**Engineer:** How does a nanobody cover a helical surface where oily side chains lie among charged and polar ones? The target is an HPt domain-containing protein from Shewanella.

Target sequence: MKNSPQILNPKIMRDLIGNDPTLIAQFKQDFVNQARSSLRELATHYNNREFKGLKQGAHFLKTSAKAIGAEEVTDKLQQLEFAAIEQDMAQCKQLIIQLKNALQSLIEVINS

Starting nanobody: DVQLVESGGGLVQPGGSLRLSCVASGFKLRGYGTGWVRQAPGKGLEWVSDIFGLGDEMYADSVKGRFAISRDNAKNTLYLQMNRLKPEDTAVYYCARHSGFFGFLKRLDNIIAGQGTQVTVSS

Predicted structure:
Amino acid sequence: MKNSPQILNPKIMRDLIGNDPTLIAQFKQDFVNQARSSLRELATHYNNREFKGLKQGAHFLKTSAKAIGAEEVTDKLQQLEFAAIEQDMAQCKQLIIQLKNALQSLIEVINS
Amino acid sequence: DVQLVESGGGLVQPGGSLRLSCVASGFKLRGYGTGWVRQAPGKGLEWVSDIFGLGDEMYADSVKGRFAISRDNAKNTLYLQMNRLKPEDTAVYYCARHSGFFGFLKRLDNIIAGQGTQVTVSS
């Protein structure tokens, strides 16, 4: 049983939208654009101690990350959602940093 | 081109049920976040529900527990099961999609919607 999250599991997208390379590329780019915007919003919510916004924003981006197959990003977003529910400021900060790093790794894979 | 066609609306007594349908063409529902918005007489649009590519569902607080969104990918059709209907549920119901893959209908911007189907809840 494989328990380690992948940076990108390409099977998820192919199962959802098929094997059209142009459509897959558009799907990936649309996610990257959403993720950059979402990361800025999450940071703002954290800085303002807006835990409800942090929880909801993490949940929303997580649904998109799952659809693209971004398993590392999904894992960090799930942990961030839980940390926001617990109002754990230190854990939220660490997880936002880890999420930023996971997104950077994903973008590098998408662009390779 | 992208088209959404709603049906299944009607007149129902309070406490009743209706099932709305939405047939999509020009795109596959599976690949997008899609859902329902509604407009009561004299009011602005109100978000009702989303369903996303892997089947994640979201609901407005006003309908949570009473409405159920679902999707039949083979028929490219979206459904809204509405139970325990109240007079305040009276509205034109629109099936909708965001213009991008990962758009969120709750913001009520950049949506593509059909012509709507009237739901009237009255004794």

**Analyst:** It has to bury the oily groups without stranding charges away from water. Every structure and outcome here is a computed prediction, untested by experiment. Numbering runs sequentially along each chain, without an antibody scheme.

**Engineer:** Binder Gly53 only grazes target Leu16. What does p.Gly53Leu do?

**Analyst:** Predicted affinity increases greatly, and this variant becomes the working design. Leu53 meets target Phe27 and Ala67, probably filling hydrophobic space that glycine leaves empty. Binder Met58 also gains contact with target Gln56.

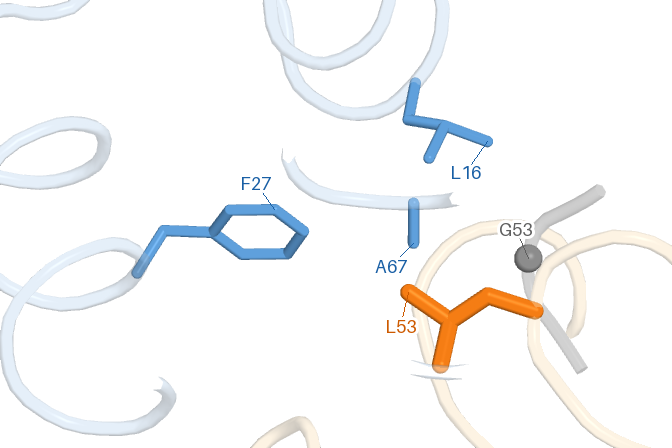
Substitution p.Gly53Leu, with the old residue gray, the new orange, and target Leu16, Phe27 and Ala67 blue. Here and below, any dashes link polar atoms that lie close in one sampled model; some don't hold up in repeat predictions, and the text doesn't count them.

**Engineer:** What about p.Phe52Tyr with p.Leu54Phe? Phe52 touches target Phe60 and Thr63; Leu54 touches target Leu16, Lys66 and Ala67.

**Analyst:** Predicted binding is weaker. Tyr52 hydrogen-bonds to target Ser64 but leaves Phe60, while Phe54 adds target Ile12 and Thr63. Binder Leu53 loses its contacts, suggesting that the added bulk displaces it.

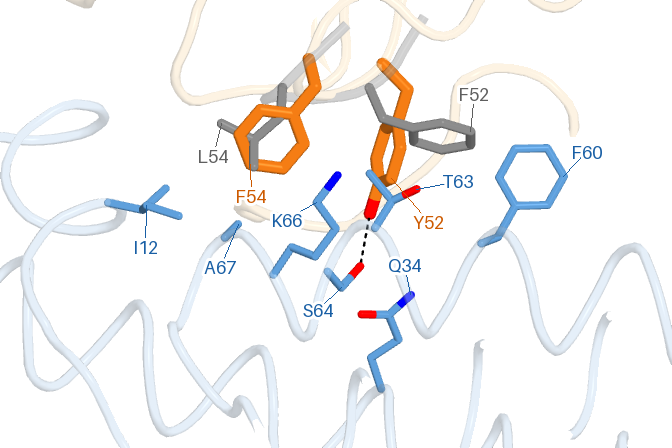
Substitutions p.Phe52Tyr and p.Leu54Phe near target Ile12, Phe60, Thr63 and Ser64.

**Engineer:** And p.Leu54Val with p.Phe102Tyr? Leu54 has those same neighbours, and Phe102 lies against target Phe27, Asp30, Phe31, Gln34 and Ser64.

**Analyst:** The pair comes out far behind in the prediction. No reliable binding arrangement emerges, so contacts cannot explain the loss.

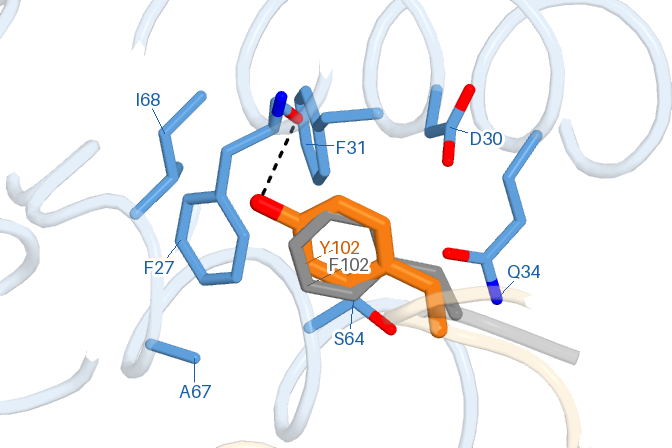
Substitution p.Phe102Tyr among target Phe27, Asp30, Phe31, Gln34 and Ser64.

**Engineer:** Binder Phe104 touches target Phe60, while binder Arg107 hydrogen-bonds to target Gln34 and forms a salt bridge with Glu41. How do p.Phe104Trp and p.Arg107Tyr fare?

**Analyst:** Predicted binding is stronger, and both enter the working design. Trp104 spans target Gln56 and Phe60, and Tyr107 hydrogen-bonds to target Glu41. The broader ring may outweigh the lost salt bridge, but neither substitution is isolated.

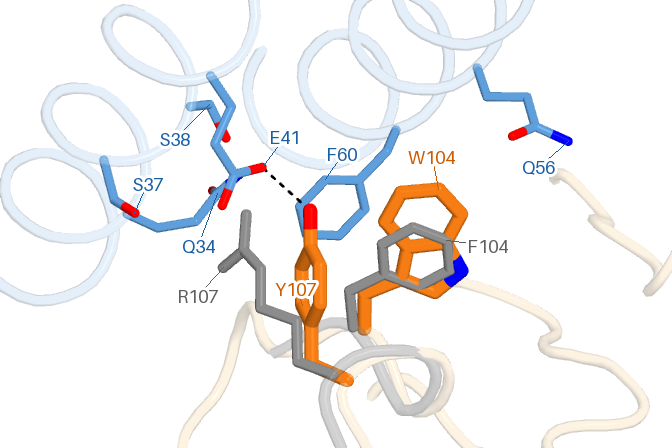
Substitutions p.Phe104Trp and p.Arg107Tyr near target Gln34, Glu41, Gln56 and Phe60.

**Engineer:** What about p.Phe52Met, replacing the ring against target Phe60 and Thr63?

**Analyst:** It is expected to hurt. Methionine keeps both neighbours, but binder Met58 loses target Gln56. A flexible chain may support this patch less well than a ring.

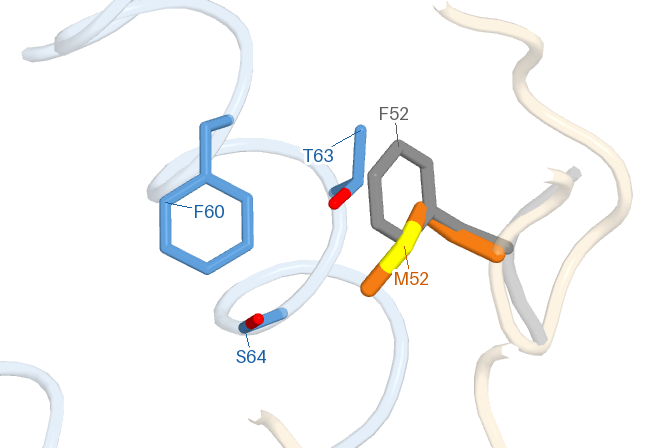
Substitution p.Phe52Met beside target Phe60, Thr63 and Ser64.

**Engineer:** And p.Met58Phe with p.Trp104Ser? Both old residues touch target Gln56 and Phe60, and Met58 also meets target His59.

**Analyst:** Predicted affinity decreases sharply. Phe58 adds target Thr63, but neither new residue reaches Gln56, and binder Asp56 loses its salt bridge to target Lys66. Both losses plausibly contribute.

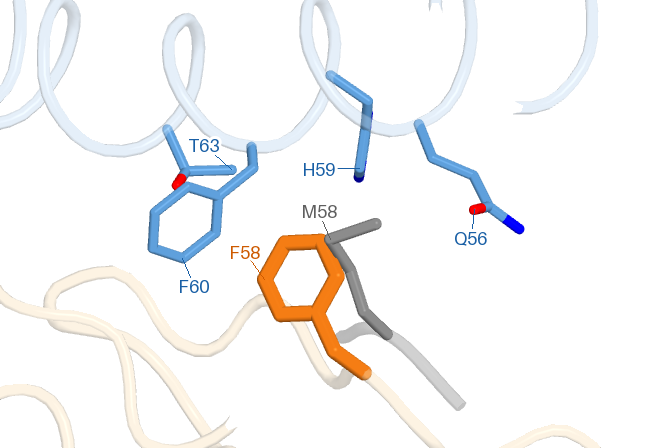
Substitution p.Met58Phe near target Gln56, His59, Phe60 and Thr63.

**Engineer:** Binder Phe101 rests against target Leu23, Gln26, Phe27 and Asp30, sharing the last two with binder Phe102. What follows from p.Phe101Met plus p.Phe102Met?

**Analyst:** Predicted binding is much weaker. Met101 touches only target Ile17 and Phe27, and Met102 loses target Gln34. The flat rings probably cover this surface more fully.

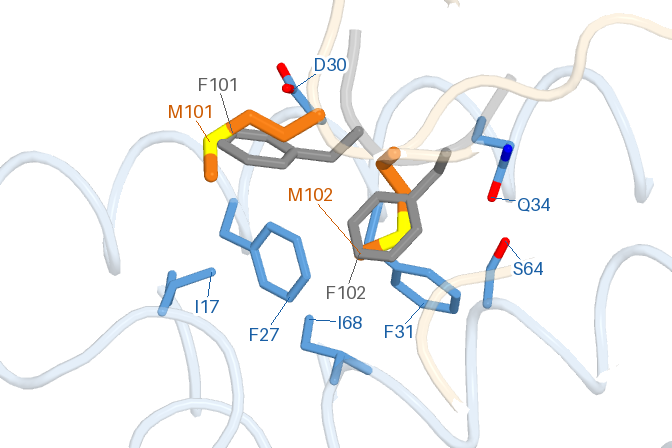
Substitutions p.Phe101Met and p.Phe102Met near target Ile17, Phe27, Asp30 and Gln34.

**Engineer:** Suppose p.Met58Phe, at the target's Gln56 patch, accompanies p.Phe101Pro, at its Phe27 patch?

**Analyst:** That is predicted to be severely damaging, with no dependable placement of the binder. Proline removes the aromatic ring and may distort the loop, though its share of the loss is unknown.

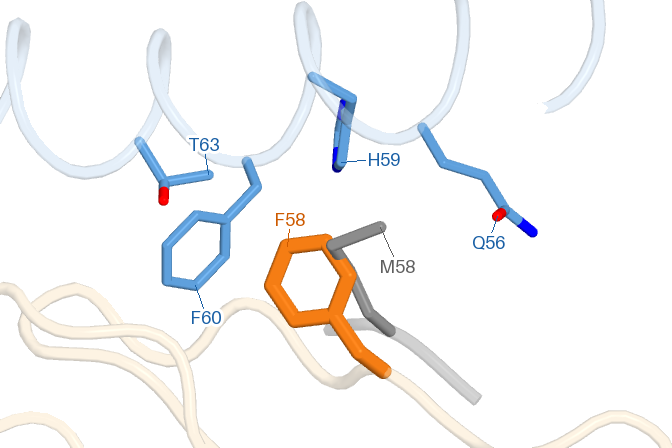
Substitution p.Met58Phe beside target Gln56, His59, Phe60 and Thr63.

**Engineer:** How about p.Leu54His with p.Gly100Glu? Leu54 now contacts target Ile12, Leu16, Lys66 and Ala67, while Gly100 just brushes target Asp30.

**Analyst:** This variant falls far behind in the prediction, and its docking is uncertain. Histidine may be too polar for that patch, or glutamate may repel target Asp30.

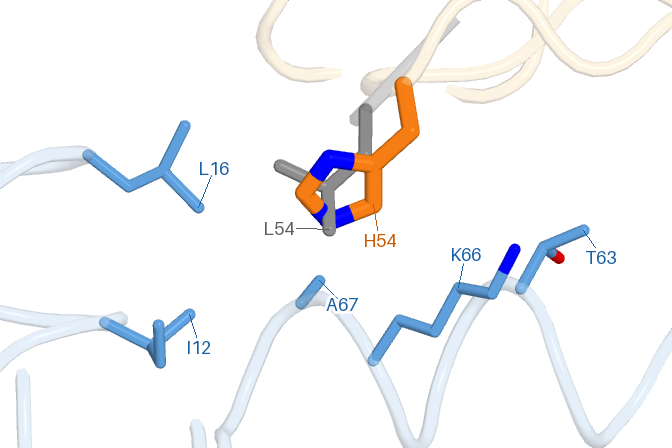
Substitution p.Leu54His near target Ile12, Leu16, Lys66 and Ala67.

**Engineer:** What does p.Trp104Arg do where the indole covers target Gln56 and Phe60?

**Analyst:** Predicted affinity drops steeply. Arg104 retains only Phe60, and binder Met58 also loses Gln56. A narrow, charged side chain seems a poor replacement for a broad ring.

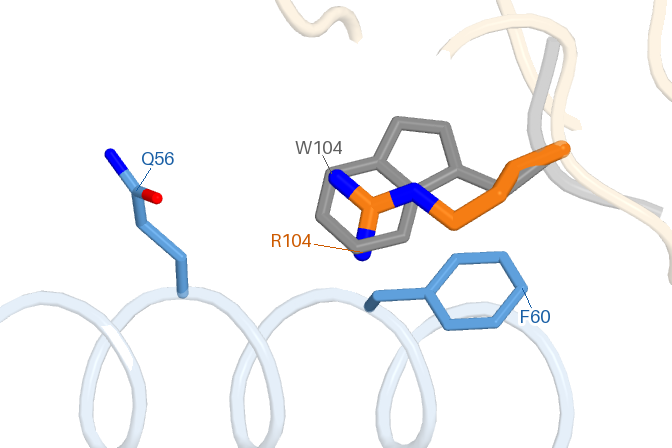
Substitution p.Trp104Arg beside target Gln56 and Phe60.

**Engineer:** Binder Lys106 hydrogen-bonds to target Gln56. What about p.Lys106Gly?

**Analyst:** It comes out behind in the prediction. Glycine makes no lasting contact, and binder Lys64 now lies near target Lys55. The missing bond and the like charges may both cost something.

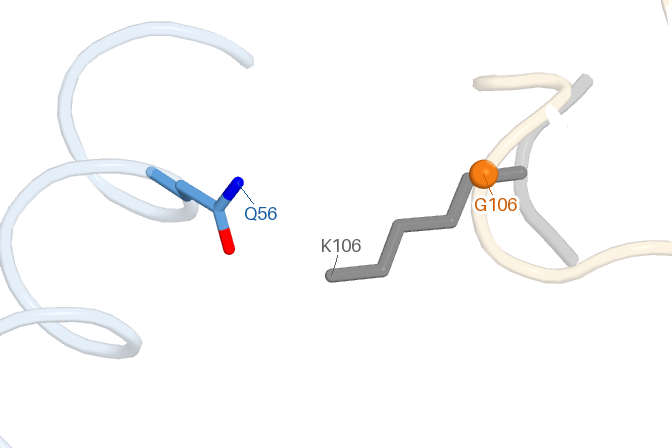
Substitution p.Lys106Gly with target Gln56.

**Engineer:** And p.Phe52Met with p.Asp56Leu? Phe52 meets target Phe60 and Thr63; Asp56 touches target Thr63 and pairs with Lys66.

**Analyst:** Together they are expected to hurt badly, and no credible complex emerges. Since p.Phe52Met alone costs less, removing the salt bridge probably adds to the damage.

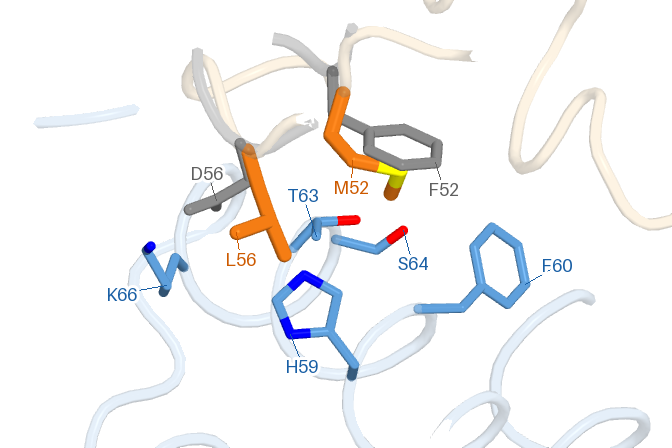
Substitutions p.Phe52Met and p.Asp56Leu, laid onto the earlier design's pose, near target Phe60, Thr63 and Lys66.

**Engineer:** What of p.Met58Phe with p.Tyr107Glu? Met58 covers target Gln56, His59 and Phe60, and Tyr107 hydrogen-bonds to target Glu41.

**Analyst:** Predicted binding is far weaker. Glu107 sits near Glu41, probably repelling it. Phe58 also loses target Gln56, and the bridge from binder Asp56 to target Lys66 disappears.

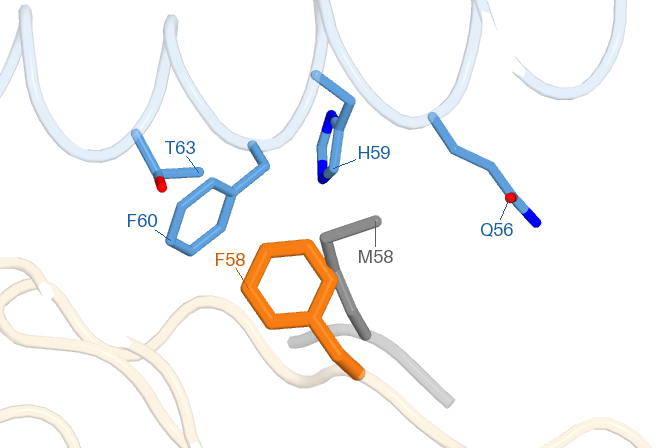
Substitution p.Met58Phe with target Gln56, His59, Phe60 and Thr63.

**Engineer:** Binder Trp104 and Lys106 both contact target Gln56. How do p.Trp104Arg and p.Lys106Gly behave together?

**Analyst:** Predicted affinity decreases. Arg104 touches only target Phe60 and Gly106 has no stable partner, so losing Gln56 may matter. The contacts do not explain why this costs less than p.Trp104Arg alone.

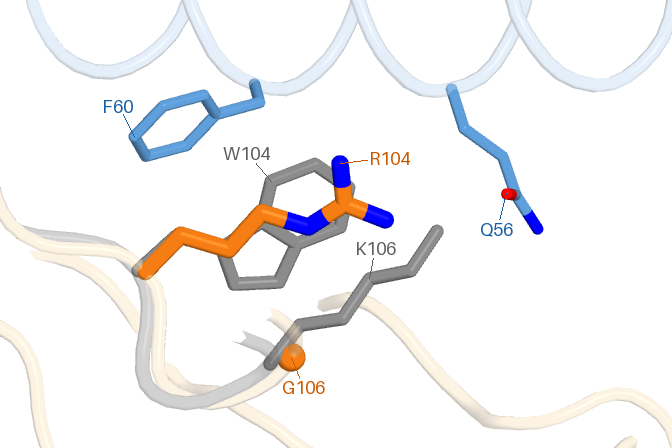
Substitutions p.Trp104Arg and p.Lys106Gly with target Gln56 and Phe60.

**Engineer:** And p.Phe101Met alone, removing the ring from target Leu23, Gln26, Phe27 and Asp30?

**Analyst:** It is predicted to be damaging. Met101 keeps only Phe27, so reduced coverage is the likely cause. The double methionine variant fares worse, suggesting that binder Phe102 matters too.

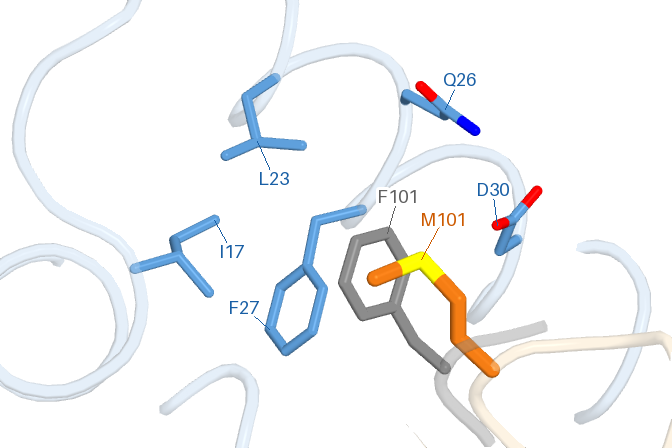
Substitution p.Phe101Met near target Leu23, Gln26, Phe27 and Asp30.

**Engineer:** What about p.Phe52His, changing the ring beside target Phe60 and Thr63?

**Analyst:** Predicted affinity decreases greatly, leaving no trustworthy structure to inspect. Histidine is smaller and more polar, and methionine costs less, so hydrophobicity probably matters here.

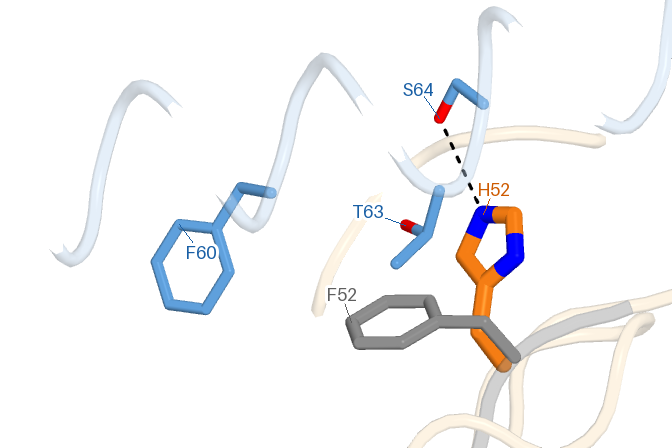
Substitution p.Phe52His with target Phe60, Thr63 and Ser64.

**Engineer:** Binder Gly31 has no consistent target contact, and Tyr107 hydrogen-bonds to target Glu41. What do p.Gly31Ile and p.Tyr107Arg do?

**Analyst:** The pair comes out ahead in the prediction and joins the working design. Ile31 reaches target Ile17, while Arg107 restores the Glu41 salt bridge and hydrogen-bonds to target Gln34 and Ser38. Binder Phe101 and Phe102 gain backbone hydrogen bonds to target Asp30, and binder Trp104 adds target Gly57. Extra burial, charge pairing or both could be responsible.

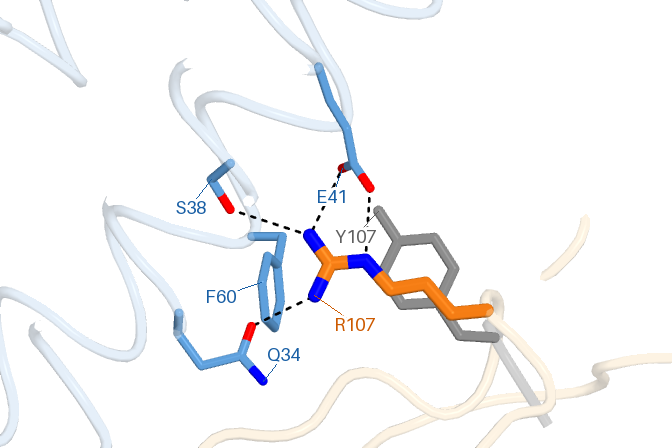
Substitution p.Tyr107Arg near target Gln34, Ser38 and Glu41.

**Engineer:** Which variant ranks highest overall?

**Analyst:** That one, with a confidently modelled interface and much stronger predicted binding than the start. It carries p.Gly31Ile, p.Gly53Leu and p.Phe104Trp, with position 107 back to arginine.

Its sequence: DVQLVESGGGLVQPGGSLRLSCVASGFKLRIYGTGWVRQAPGKGLEWVSDIFLLGDEMYADSVKGRFAISRDNAKNTLYLQMNRLKPEDTAVYYCARHSGFFGWLKRLDNIIAGQGTQVTVSS

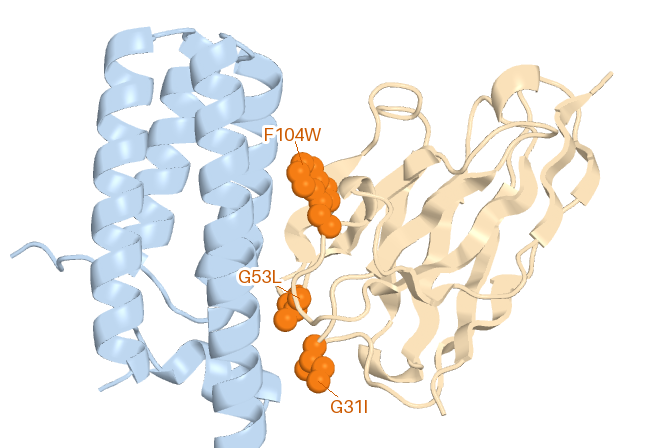
The final complex, with the target pale blue, the binder pale orange, and side chains differing from the start as orange spheres.

**Engineer:** So what does this target want from a binder?

**Analyst:** The predictions favor a hydrophobic centre. Binder Phe101 and Phe102 supply flat rings around target Phe27, while binder Phe52, Met58 and Trp104 surround target Phe60. Aliphatic side chains at binder 31, 53 and 54 cover the area around target Leu16, Ile17 and Ala67, with Leu53 the only gain shown on its own.

Around that centre they favor complementary polar partners: binder Asp56, Asp61 and Arg107 opposite target Lys66, Lys52 and Glu41, respectively, and binder Lys106 bonded to target Gln56.

They disfavor glycine at binder 53 or 106, methionine at 52 or 101, histidine at 52 and arginine at 104. Phenylalanine at 58 and acidic residues facing target Asp30 or Glu41 also look unfavorable, though that evidence comes only from paired substitutions.